# Nanobody design against ribosomal protein bS18 alanine N-acetyltransferase

The target was [ribosomal protein bS18]-alanine N-acetyltransferase from Pseudomonadota.

Target sequence: MSAPQRSPASVRQRGGAAAPGHGLRLRPMTAADLDAVIEIEHAAYGFPWTRGNFVDSLAAGHRGELLVHANGSVIGYCLAMRGVDEMHLLNLTVAPRHQRQGHACRLLDALERHCRALGIGRIWLEVRMSNAGARRLYLRRGFVETGLRRGYYPAGAAGREDALVMQLELPAGRSDAPSDALDR

Starting nanobody, numbered sequentially along the chain: QVQLVETGGGLVQAGGSLRLSCAASGRGFRMYAMAWFRQAPGTEREFVALIDFRGYTEYADSVKGRFVISRDNDKNMAYLQMNSLKSEDTAIYYCGASSRPGPRLGRRPSDYDYWGQGTQVTVSS

Modelled complex:
């Protein structure tokens, strides 16, 4: 792929369930993490987010989460914005040297758990048409294509590239409430 | 919290050009969707143009090819360049900002959290 992406779809990820996470943990992103995050962002994309985008995202109260190795190195990160009835996955990134190890799935699993805990029933995102790996990952995770935004992403000398809009419905979990748990 | 102030309105002859500016105060501007709406007397506020945080733009059919929305994130500014103005473009123009844009692009006034006070554009024939 010649034109990297600035949004959640730029992760090169082998599919399937995440491998066991020995020595890994998830924690909130803070401004102190941005040097490491920006290094990864620039290594992963030709059109990376700027430091200002990350600063403004955190200042706006967006959910920033890191996946970190026990030795302290940042493996990847996720930024998402809570809307009225949905979660917008803005950026999902795994450092190039850590790709193909299930880390994007770990970050997505965490976002899905967060959404369920808040009662948010839908996640949505944009992804470059050319990012076949990310599109396959999202399809395996149950995202469906729901729209197209023509010319959404920059593509340098080629002008602009279309984005697919994808959405994941998160069904209500089964409940121990007496009235209807088995009907779901 | 964001405050928005529009400038650049005025009287212009049909066929002329005008550039509106929207200055935003507060933090987080780079992540907002910004839009211009307009309202003529006796009408509802109507969508003109939007620009999202990635720089993607959309336009109302009535202004496509004549108006250009842009943003300058370093200056916390959004702009509307209006060319080939017509008498039908006469209206108060409002800048709107959304801190939480949804999966459908925000063409309705209810999609925007913050508004400026508006600036009058009058196109004389």

All structures and effects on binding described here were computed, and none has been tested by experiment.

## Round 1: M31F and L105Y

The nanobody received M31F in CDR1 and L105Y in CDR3, and predicted binding was weaker. M31 had rested against target W49, N53, D56, S57 and H62. The rigid phenylalanine lost W49 and N53 and reached A60 and M81 instead, while neighboring binder R30 lost its backbone hydrogen bond to target D56. Y105 added a hydrogen bond to target R149. The CDR1 disturbance may have outweighed that gain, but the mutations were not tested separately. Neither was kept.

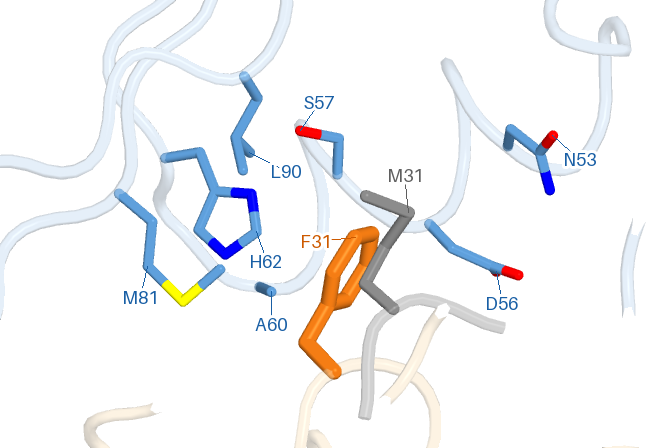
M31F among target residues including N53, D56, S57 and H62, with the old side chain gray, the new one orange and the target blue. In every panel, a dashed line is a polar contact in that particular model; the discussion ignores those that don't recur across predictions.

## Round 2: G55S

With G55S in CDR2, predicted binding was essentially unchanged. Neither glycine nor serine made steady contact with the target, so the added hydroxyl apparently had nothing to engage. The starting sequence remained the working design.

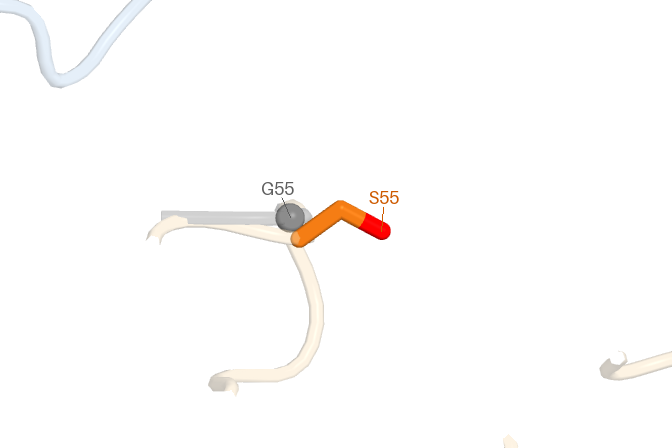
G55S, with no target residue near enough to be drawn.

## Round 3: G102A

The modelled interface improved when G102A was introduced into CDR3. Glycine had only brushed target E86, W124 and R149, and alanine's contacts were also faint. The larger changes lay around it: binder P101 gained packing on target L90, and binder R104 on W124, though near the like charge of target R122. Binder P103 and L105 gave up packing contacts. Alanine restricts the backbone more than glycine and may have favored a better loop shape. G102A entered the working design.

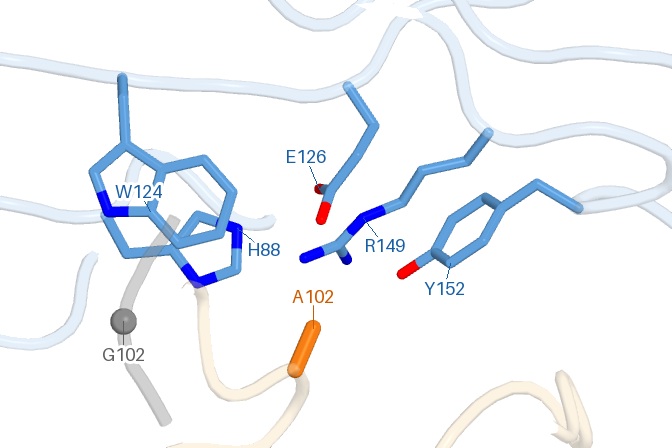
G102A near target H88, W124, E126, R149 and Y152, with the old binder superimposed on the new pose.

## Round 4: F53Y

F53Y in CDR2 weakened predicted binding. Phenylalanine had packed against target W49 and L90, whereas tyrosine held only W49. Binder R54 also lost its hydrogen bond to the L90 backbone. The extra hydroxyl probably fitted poorly in this hydrophobic spot and disturbed its neighbor. F53 stayed.

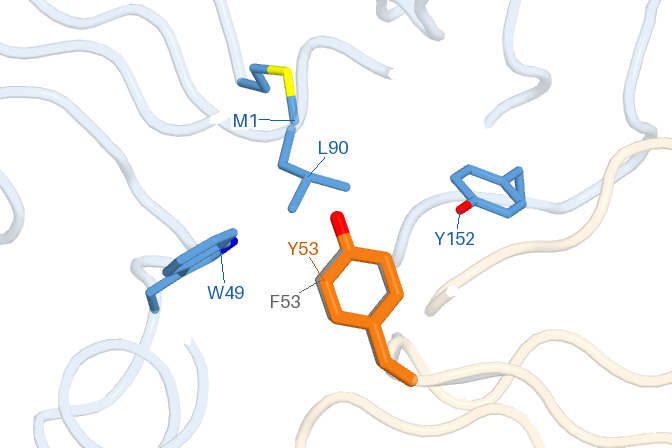
F53Y beside target W49, L90 and Y152.

## Round 5: R30Y and S99L

Combining R30Y in CDR1 with S99L in CDR3 made the modelled interface deteriorate sharply. R30 had packed on target G52 and D56, binding D56 through both a salt bridge and a backbone hydrogen bond. S99 had only grazed target H62 and M81. The variant could not be placed reliably, so its contacts were unknown. Loss of the positive charge or crowding by leucine could each have contributed. Both mutations were dropped.

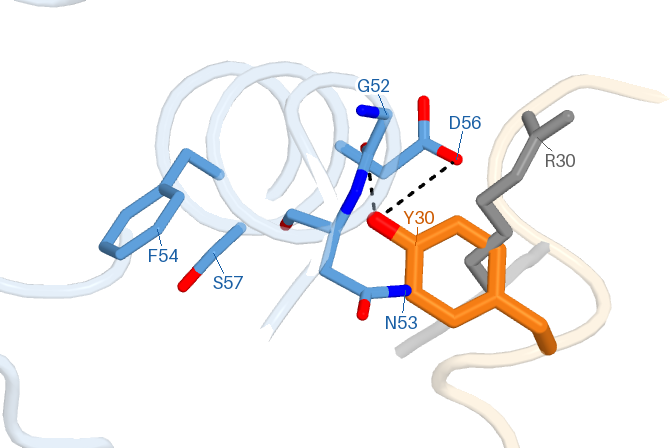
R30Y near target G52, N53, D56 and S57.

## Round 6: R27V and D111E

Predicted binding was stronger after R27V in CDR1 and D111E in CDR3. R27 had made only marginal contact with target A59, V27 had no steady partner, and position 111 had none before or after. Nearby, binder F29 regained a backbone hydrogen bond to target D56 that had been present at the start. This suggested an indirect effect on CDR1, although neither mutation could be credited alone. Both were carried forward.

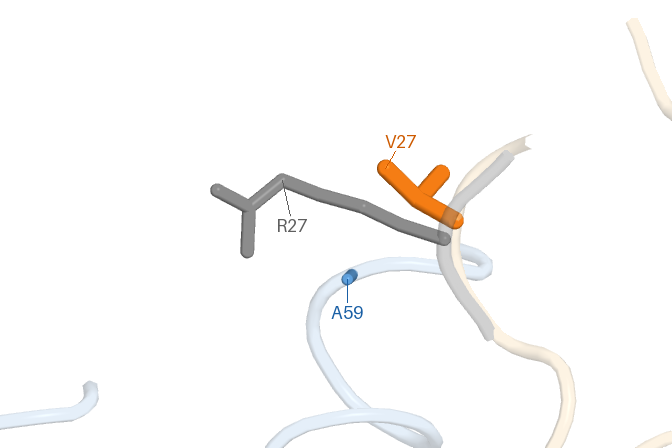
R27V next to target A59.

## Round 7: R100E

Reversing a CDR3 charge with R100E improved the modelled interface. Arginine had lain against target M81, while glutamate packed on target H88 and formed a hydrogen bond with it. A carboxylate can accept a hydrogen bond from a histidine ring, so the shorter, acidic side chain seemed to have found a more specific partner. E100 joined the working design.

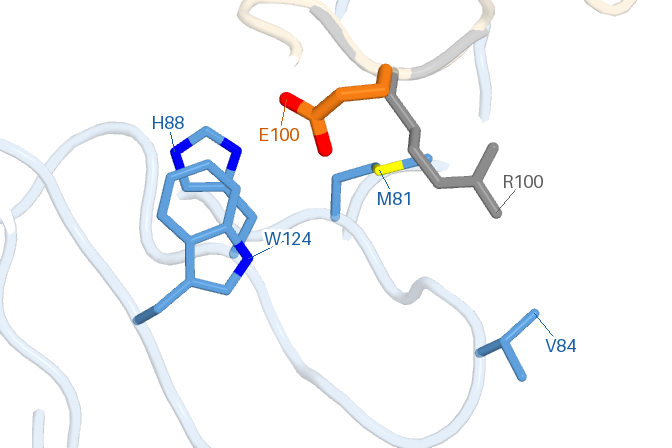
R100E among target M81, V84, H88 and W124.

## Round 8: D52L

For D52L in CDR2, predicted binding was weaker. Aspartate had packed on target Y152 and hydrogen-bonded to it, but leucine, with no polar side-chain atoms, only skimmed R149 and Y152. Binder R54 also lost its salt bridge to target E126 and its hydrogen bonds to Y152 and the L90 backbone. D52 therefore appeared to organize a polar network, which new packing from CDR3 did not replace. The aspartate was retained.

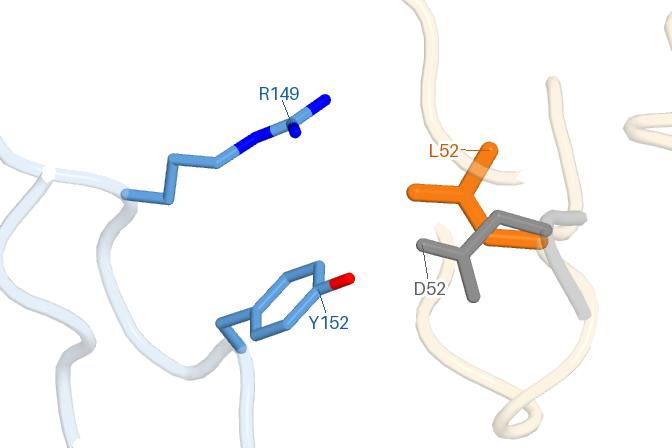
D52L beside target R149 and Y152.

## Round 9: G28D

G28D in CDR1 left predicted binding far weaker. Glycine had sat just within reach of target D56, and the variant had no dependable pose. An aspartate here might have repelled D56 or strained a backbone shape that suited glycine. The working design kept G28.

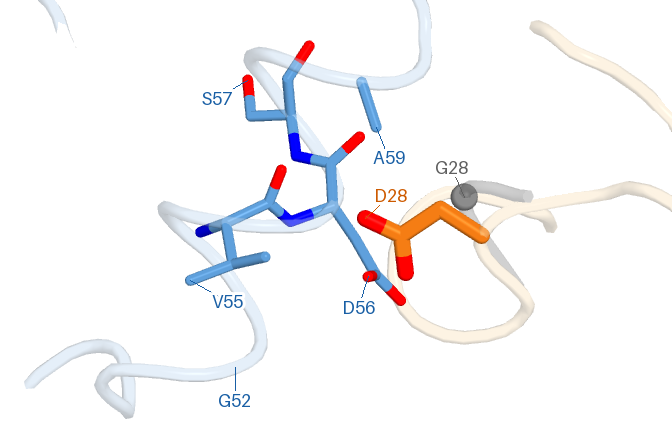
G28D near target G52, D56 and A59, with the variant superimposed on the earlier design's pose.

## Round 10: Y56D

The modelled interface deteriorated severely with Y56D in CDR2. Binder Y56 had packed against target G151 and Y152, and no convincing bound arrangement emerged without it. A small, charged aspartate probably could not cover that loop as the broad aromatic ring had. The mutation was discarded.

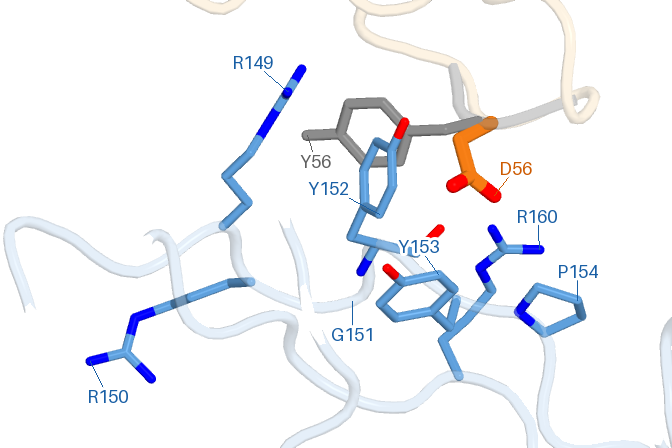
Y56D near target G151, Y152 and Y153, with the variant superimposed on the earlier design's pose.

## Round 11: R54W

R54W in CDR2 made little difference to predicted binding. Arginine had formed a salt bridge with target E126 and hydrogen bonds with Y152 and the L90 backbone. Tryptophan gave these up but kept the packing on Y152 and Y153. It added packing on target W49, P154, M1 and S2, and a hydrogen bond to the M1 backbone. The larger surface apparently offset the lost polar bonds, although contacts with a possibly mobile N-terminus deserved caution. R54 remained.

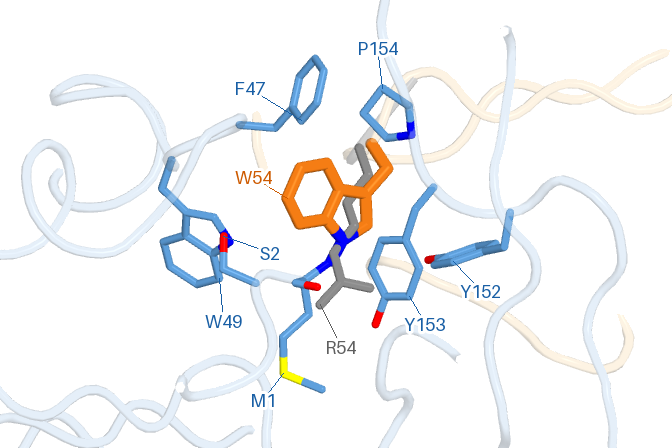
R54W among target M1, S2, W49, Y152, Y153 and P154.

## Round 12: R30T and M31F

Predicted binding became much weaker when R30T and M31F were made together in CDR1. Threonine hydrogen-bonded to target D56 through backbone and side chain, but lacked arginine's salt bridge and packing. F31 this time kept all of methionine's partners and added target L90. Backbone hydrogen bonds were also lost from binder F29 to target D56 and from binder A102 to target R149. The missing salt bridge was a plausible cause, though phenylalanine might have shifted the loop too. Neither mutation was adopted.

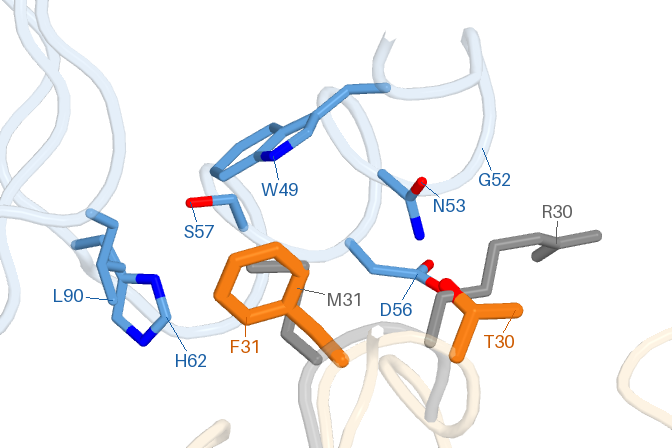
R30T and M31F near target W49, G52, N53, D56, H62 and L90.

## Round 13: A102S and R104Y

A pair of CDR3 mutations, A102S and R104Y, caused a large deterioration in the modelled interface. The A102 backbone had hydrogen-bonded to target R149, while R104 had formed a salt bridge with target E86 and packed on W124. Both replacements made only glancing contacts. Binder E100 also lost target H88, and binder P101 lost L90. The loop's contacts seemed to depend on one another, but the blame could not be divided between the mutations. The working design stood.

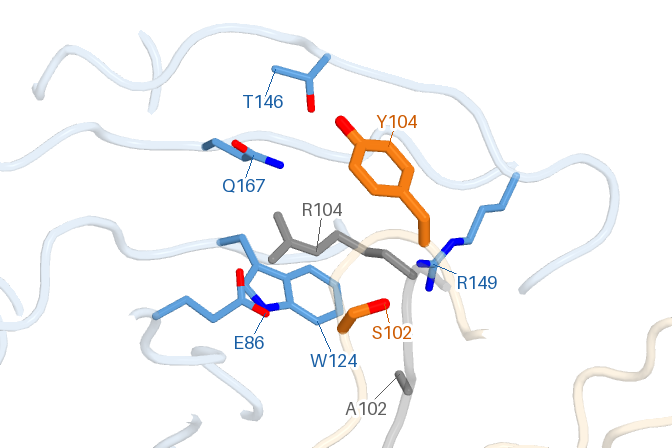
A102S and R104Y near target E86, W124, R149 and Q167, with the old binder superimposed on the new pose.

## Round 14: F29K

With F29K in CDR1, predicted binding was much weaker. F29 had engaged target D56 through its backbone, and the variant yielded no trustworthy pose. Lysine has the same backbone groups, so that contact alone did not explain the result. The aromatic ring may have supported the shape of the loop. F29 was retained.

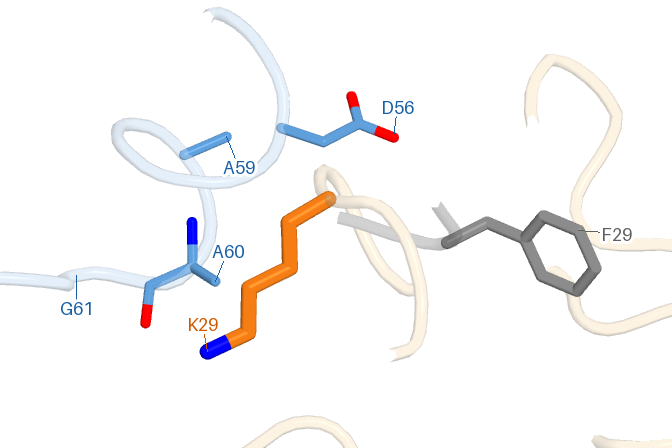
F29K near target D56, A59, A60 and G61, with the variant superimposed on the earlier design's pose.

## Round 15: E100V

E100V in CDR3 made the modelled interface deteriorate. Glutamate's packing and hydrogen bond with target H88 gave way to a faint contact with M81. Elsewhere, binder F53 gained packing on target L90, while binder R54 lost it on Y153. Valine was probably too short to reach H88, and its side chain could not hydrogen-bond. Together with round 7, this pointed to a preference for an acceptor of suitable length. E100 stayed.

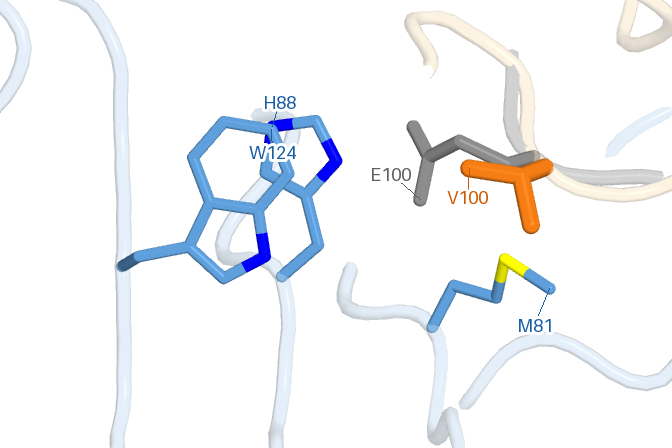
E100V near target M81, H88 and W124.

## The final design

The best design was the one reached in round 7, carrying R27V, R100E, G102A and D111E. Its predicted binding was far stronger than that of the starting nanobody, and its interface was modelled with confidence.

Final sequence: QVQLVETGGGLVQAGGSLRLSCAASGVGFRMYAMAWFRQAPGTEREFVALIDFRGYTEYADSVKGRFVISRDNDKNMAYLQMNSLKSEDTAIYYCGASSEPAPRLGRRPSEYDYWGQGTQVTVSS

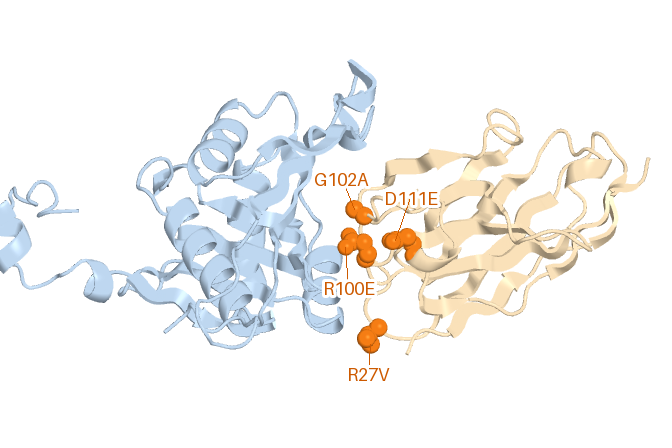
The final complex, with the target pale blue, the nanobody pale orange and the side chains that differ from the start as orange spheres.

## What the predictions favored

In CDR1, the predictions favored a loop anchored on target D56 by the backbones of F29 and R30 and by the positive charge of R30. Flexible M31 lay alongside, against target W49 and the neighboring helix. An acid at 28 and a lysine at 29 were strongly disfavored, and both pairs containing F31 fared worse.

In CDR2, they favored hydrogen-bonding D52 against target Y152, nonpolar F53 against W49, and aromatic Y56 over G151 and Y152. Position 54 accepted either arginine's polar bonds or tryptophan's broad packing. Leucine at 52, an added hydroxyl at 53 and aspartate at 56 were changes to avoid.

In CDR3, they favored glutamate over arginine or valine at 100, facing target H88, and alanine over glycine at 102. In the best modelled complex, P101 packed on target M81 and L90, the backbones of A102 and P103 bonded to R149, and positively charged R104 paired with E86 while resting on W124. Across all three loops, the predictions tended to disfavor changes that broke a neighbor's hydrogen bonds, even when they added a contact of their own.